The target is a MerR-type helix-turn-helix domain-containing protein from Actinomycetota, and the sequence may cover just one domain. The site is mostly helical, mixing hydrophobic side chains with charged and polar ones.

Target sequence: MYDEPVYMISVAAKLAGMHPQTLRIYERKKLIDPKRTQGSTRLYSQRDVDRLKLIQMLTQGLGVNLAGVVKIFELQDEIEELQGLMEALQKQTAKLRGALDEELGKIQQSALVPMRRGELVLRKEKC

The binder is a nanobody, numbered sequentially along its chain, and it starts as: EVQLVESGGGVVQPGGSLRLSCVASRIIFSIFLMAWYRQTPGNQRDWLATIILGEYKYYADSVKGRFTVSRDNAKNTVYLQMNSLRPEDTALYYCRDALRDYWGQGTLVTVSS

No binding has been measured; every structure and outcome here is a computed prediction.

## Design 1: L53Q and Y58L

In the binder's CDR2, L53 grazes target L62 and Y58 rests on target M57. Do L53Q and Y58L sacrifice binding strength?

Yes, predicted strength falls sharply, and no reliable pose emerges. Losing hydrophobic surface beside these greasy residues may be the cause, though either replacement could be responsible.

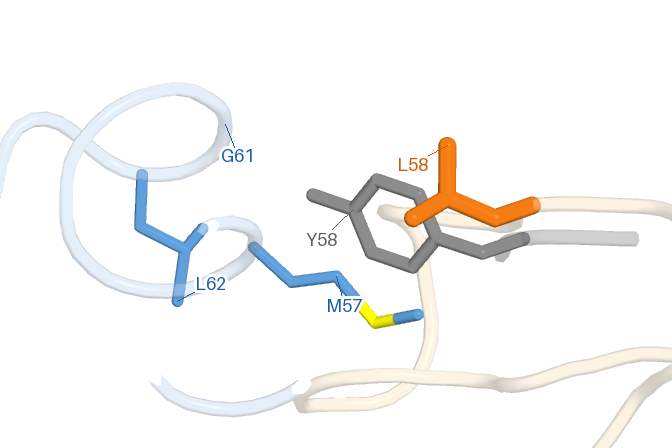
Y58L near target M57, G61 and L62, with the old side chain gray, the new one orange and target residues blue. Here and below, any dashes link polar atoms that lie close in one sampled model; the description keeps to bonds found in a majority of the models.

## Design 2: L99E and Y102F

In CDR3, L99 lies against target L54, F73 and Q76, while Y102 hydrogen-bonds to target E80. How would you describe the impact of L99E and Y102F?

Negative, most likely, and the binder's placement becomes uncertain. Glutamate brings charge to a largely nonpolar patch and phenylalanine lacks the bonding hydroxyl, so both are suspects.

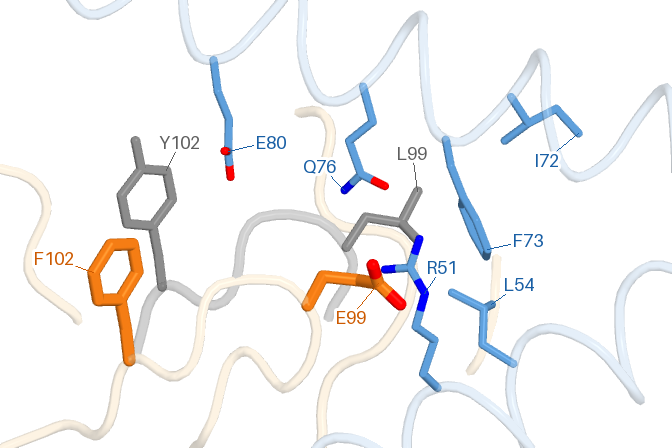
L99E and Y102F near target L54, F73, Q76 and E80.

## Design 3: T50M and R96Y

T50 in CDR2 touches target M57. R96 in CDR3 hydrogen-bonds to target Y2 but sits near the like-charged target R47. What verdict would you give T50M with R96Y?

Strongly unfavourable; predicted binding drops, with no dependable pose. Methionine may be too long for threonine's space, but this pair alone cannot show that.

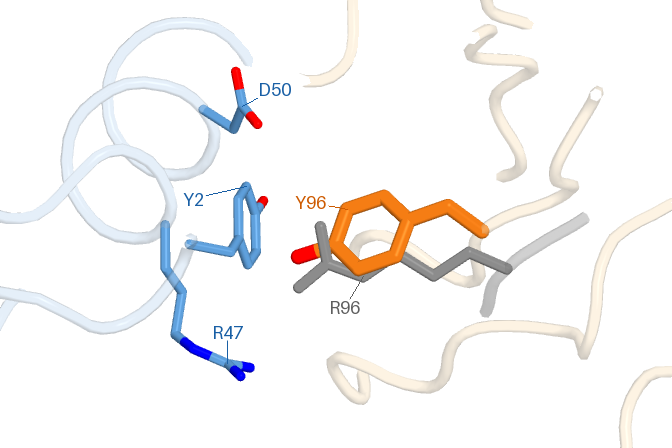
R96Y near target Y2, R47 and D50.

## Design 4: I52V and D101N

I52 in CDR2 contacts target L58 and L62, and D101 in CDR3 forms a salt bridge with target R47. Do I52V and D101N raise, lower or preserve binding?

They lower it greatly in the prediction, leaving the complex poorly defined. Both look conservative, yet valine shortens a hydrophobic contact and asparagine removes the charge a salt bridge needs.

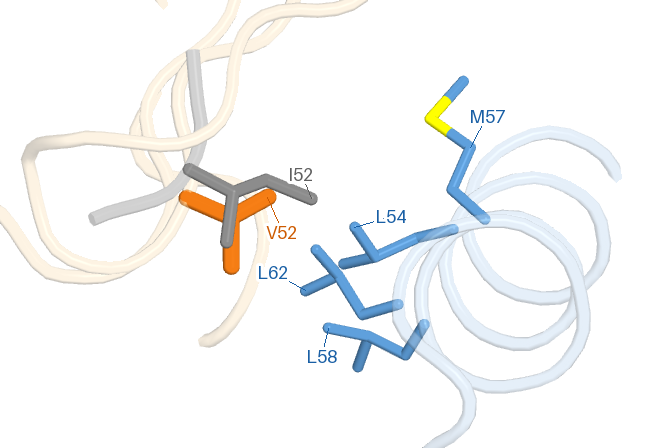
I52V near target M57, L58 and L62.

## Design 5: T50L and L99R

Binder T50 meets target M57, and binder L99 meets target L54, F73 and Q76. Is the T50L, L99R variant likely to gain or lose affinity?

It is predicted to lose affinity, and its pose is unsettled. Leucine may crowd position 50, while arginine may, like glutamate, be an unwelcome charge at 99.

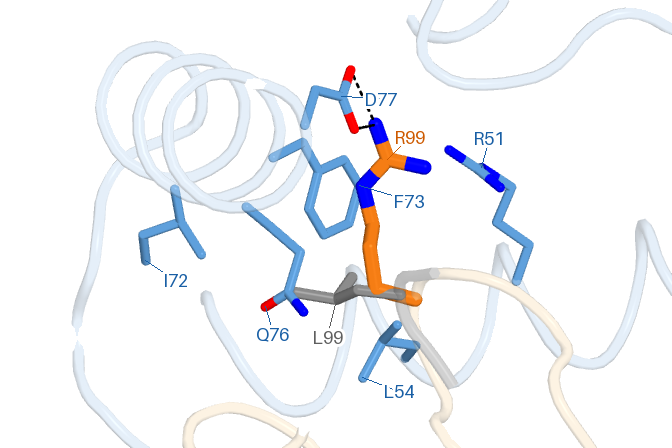
L99R near target R51, L54, F73 and Q76.

## Design 6: L99I and Y102L

L99I reshapes the CDR3 side chain on target L54, F73 and Q76, and Y102L replaces the hydrogen-bond partner of target E80. How would you rate the pair?

Very harmful, most likely, with no trustworthy pose. Both replacements of Y102 remove its hydroxyl and accompany a loss, hinting that tyrosine matters at this stage.

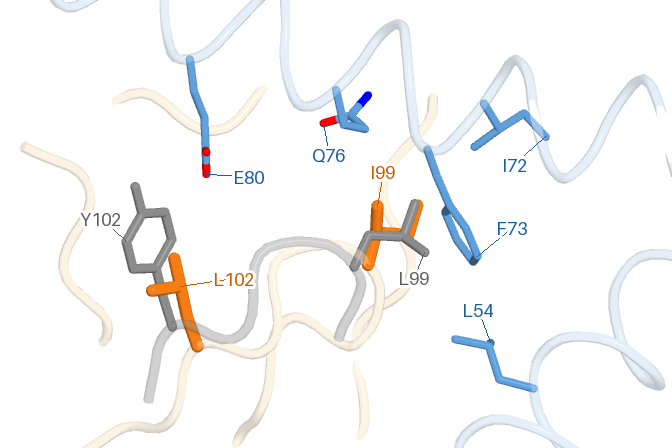
L99I and Y102L near target L54, F73, Q76 and E80.

## Design 7: F29Y and L99I

F29 in CDR1 has no lasting target contact, while binder L99 touches target L54, F73 and Q76. Does combining F29Y with L99I sacrifice strength?

No, predicted strength improves, and this becomes the running best. Y29 makes no steady contact either. I99 keeps target F73 and Q76 but leaves L54, and binder I52 loses target L58, so the contacts do not explain the gain. Isoleucine is evidently tolerated, which points toward Y102L in design 6.

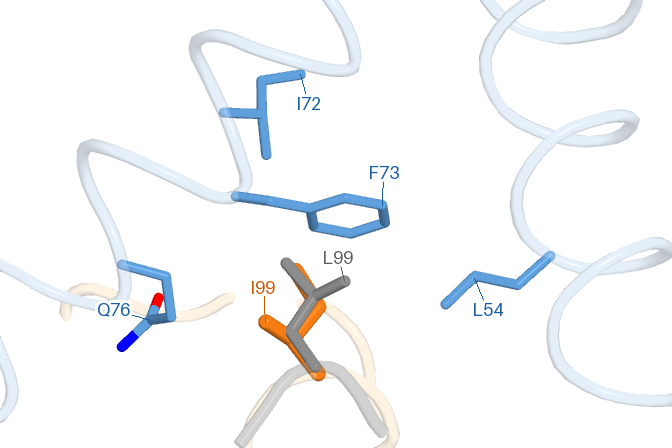
L99I near target L54, I72, F73 and Q76.

## Design 8: I31E and R96D

I31 in CDR1 brushes target Q76, and binder R96 bonds to target Y2 near target R47. What impact would you expect from I31E and R96D?

A negative one, most likely. Neither new residue holds a steady contact, so reversing the charge yields no salt bridge to R47. Binder I28 and F32 gain packing, but binder E1 loses its backbone hydrogen bond to target E87. Two acids without partners may be a poor trade.

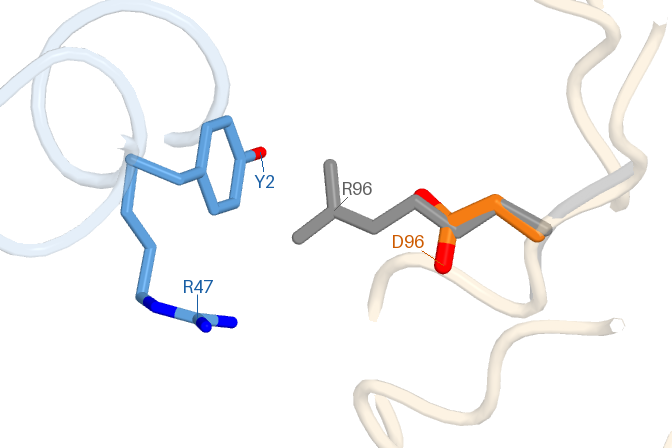
R96D near target Y2 and R47.

## Design 9: L53I and I99N

Binder L53 skims target L62, and binder I99 rests on target F73 and Q76. What is your verdict on L53I with I99N?

Neutral; predicted binding is about flat, and the running best stands. I53 has no steady contact, while N99 keeps F73 and hydrogen-bonds to target R51 and Q76. With other contacts shifting both ways, position 99 appears to accept an uncharged polar group that finds partners.

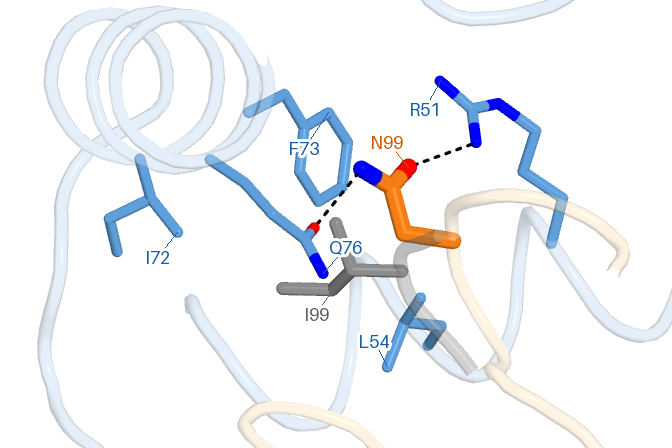
I99N near target R51, F73 and Q76.

## Design 10: L33Q and Y56N

L33 in CDR1 sits on target L54, and Y56 in CDR2 on target L62. Will L33Q and Y56N raise, lower or preserve binding?

They lower predicted binding steeply, and no convincing pose remains. Polar amides are probably poor substitutes for large side chains covering the target's leucines.

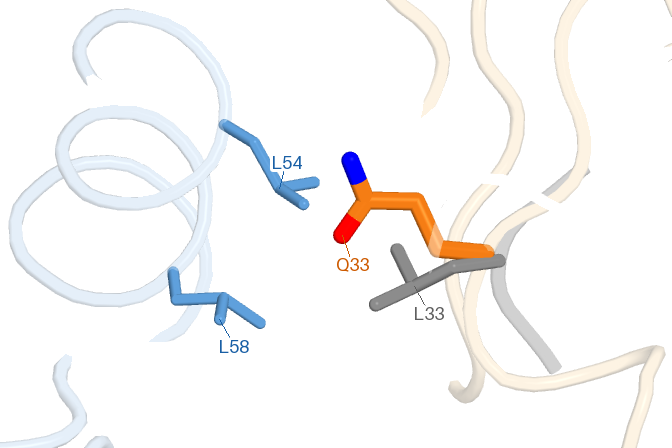
L33Q, laid onto the earlier design's pose, near target L54 and L58.

## Design 11: S30N and R96Y

S30 in CDR1 has no steady contact, and binder R96 still bonds to target Y2 beside target R47. Should S30N with R96Y gain or lose affinity?

It is predicted to gain, becoming the running best. N30 lightly touches target Q76 and I79, and Y96 packs against target R51 and L54. Binder R26 adds a salt bridge to target E80 and binder F32 reaches target L58 and I72, although several hydrogen bonds disappear.

Tyrosine plausibly relieves charge repulsion while supplying packing that aspartate did not, though S30N may share the credit. This also casts suspicion on T50M in design 3.

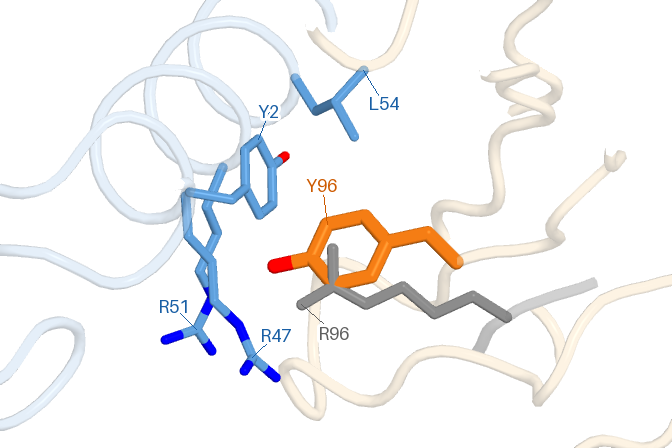
R96Y near target Y2, R47, R51 and L54.

## Design 12: I52V and D101S

Binder I52 now touches target M57, L58 and L62. Binder D101 holds target R47 by a salt bridge and a backbone hydrogen bond, and leans on target R51. How do you rate I52V with D101S?

Very harmful, most likely, and the pose is unreliable. As in design 4, a shorter hydrophobic side chain comes with a lost charge, so their effects cannot be separated.

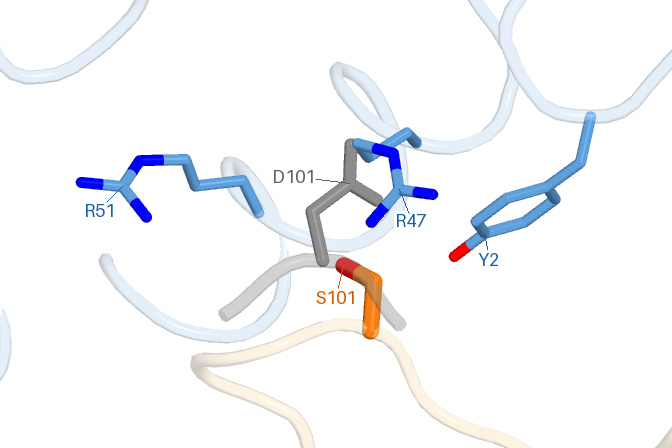
D101S near target Y2, R47 and R51.

## Design 13: I27V and R100K

I27 in CDR1 grazes target Q90. R100 in CDR3 packs against and hydrogen-bonds to target Q76, and forms a salt bridge with target E80. Do I27V and R100K sacrifice strength?

No, predicted strength improves, making this the running best. V27 only brushes target E87 and Q90, and K100 only brushes target R51, Q76 and E80. Binder R26 gains packing on E87 and binder F32 on Q76. The contacts offer no clear explanation, but R100's bonds seem dispensable.

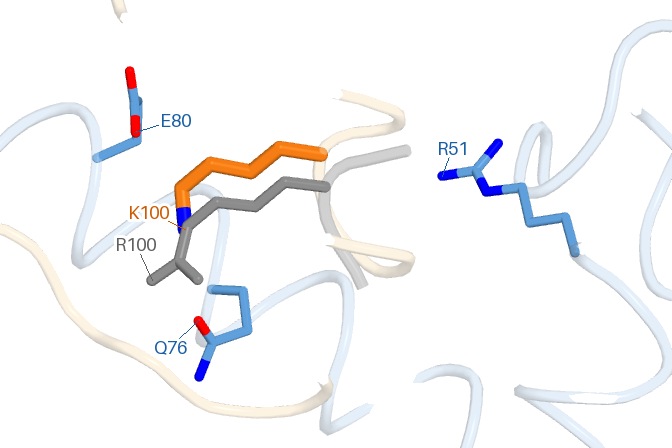
R100K near target R51, Q76 and E80.

## Design 14: L33F and I99L

Binder L33 contacts target L54 and L58. Binder I99 touches target F73 and Q76, with a backbone hydrogen bond to target R51. How would you describe the impact of L33F and I99L?

Strongly negative, most likely. L99 keeps the same contacts, whereas F33 leaves L54 and lies against target L58, I72 and Q76. Despite gains elsewhere, binder N30 loses target Q76 and I79, and binder F32 loses I72. The larger ring may displace its CDR1 neighbours, although I99L could contribute.

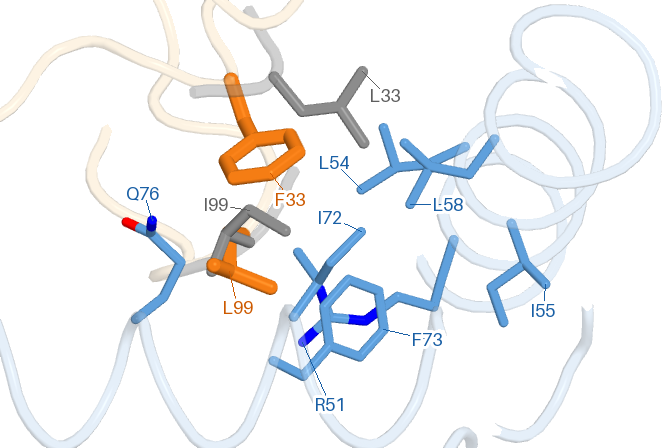
L33F and I99L near target L54, L58, I72, F73 and Q76.

## Design 15: N30L and D101W

In the running best, N30 hydrogen-bonds to target Q76 and touches target I79, while D101 engages target R47 and R51. What verdict do N30L and D101W deserve?

Very unfavourable; predicted binding plunges, with no credible pose. Leucine cannot make the side-chain hydrogen bond, and tryptophan puts uncharged bulk where an acid met arginines. Either could account for it.

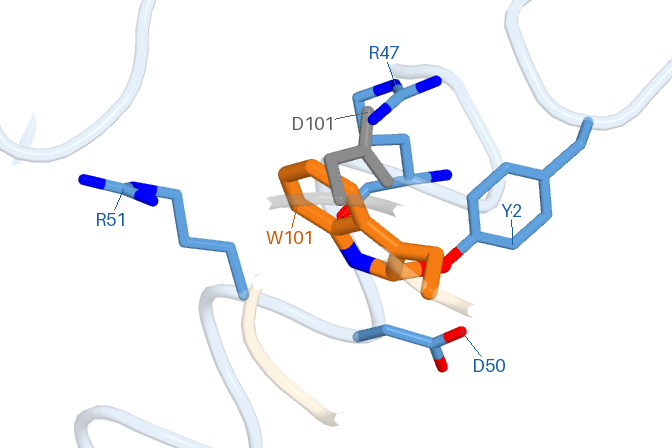
D101W near target R47, D50 and R51.

## Design 16: R26Y and T50W

R26 in CDR1 forms salt bridges with target E80 and E87, and binder T50 touches target M57. Would R26Y and T50W raise, lower or preserve binding?

They lower it drastically in the prediction, and the binder finds no clear position. Tyrosine forfeits both salt bridges. Every larger residue tried at 50 has also accompanied a loss, suggesting limited room.

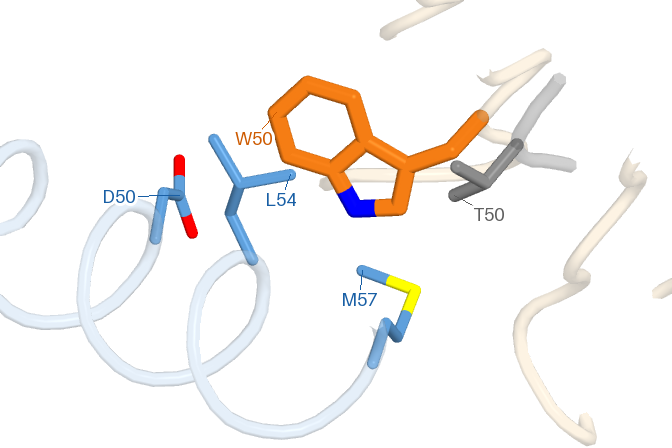
T50W near target D50, L54 and M57.

## Design 17: R26A and D101Q

Binder R26 pairs with target E80 and E87, and binder D101 with target R47. Is R26A with D101Q likely to gain or lose affinity?

It is predicted to lose affinity. A26 scarcely reaches E87, while Q101 touches R47 and hydrogen-bonds to its backbone. Binder A35 and Y37 also lose contact with target L54. The missing salt bridges are the likely cause, and a neutral hydrogen bond seems not to compensate.

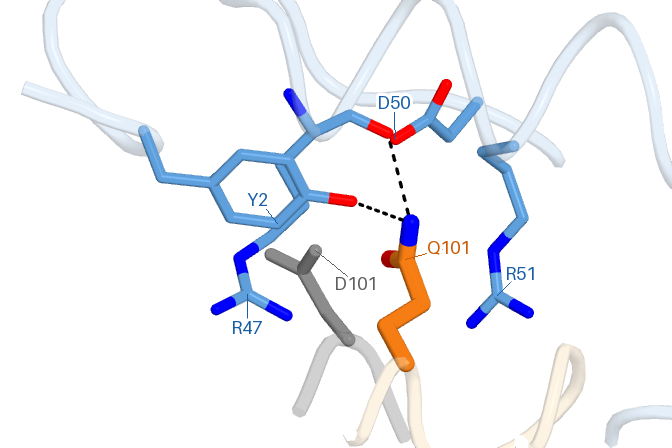
D101Q near target R47, D50 and R51.

## What the target wants

The overall best is design 13, carrying F29Y, L99I, S30N, R96Y, I27V and R100K. Its predicted binding is far better than the start's, with moderate confidence in the interface.

Its sequence is: EVQLVESGGGVVQPGGSLRLSCVASRVIYNIFLMAWYRQTPGNQRDWLATIILGEYKYYADSVKGRFTVSRDNAKNTVYLQMNSLRPEDTALYYCYDAIKDYWGQGTLVTVSS

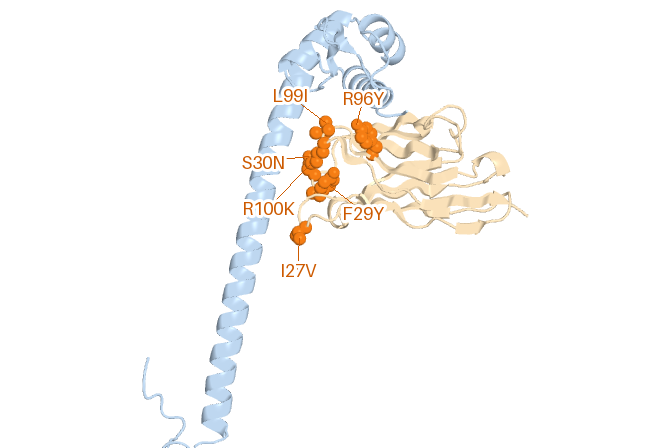
The whole final complex, with the target pale blue, the binder pale orange and side chains that differ from the start as orange spheres.

The predictions favour a well-fitted hydrophobic centre. Binder F32, L33, I52 and Y56 cover target L54, L58, L62 and I72, while binder W47 and the compact T50 meet target M57. An aromatic at binder 96 suits target R51 and L54. Position 99, against target F73 and Q76, favours an uncharged residue such as isoleucine, with asparagine tolerated.

Around that centre, they favour complementary polar groups: binder R26 for target E80 and E87, binder D101 for target R47, and binder N30 for target Q76.

They disfavour extra bulk at binder 33 or 50, smaller or polar substitutes for the CDR2 packing residues, charge at 99, and loss of charge at 26 or 101. Replacing binder Y102 also calls for caution. Because every replacement came with a partner, these preferences remain inferences.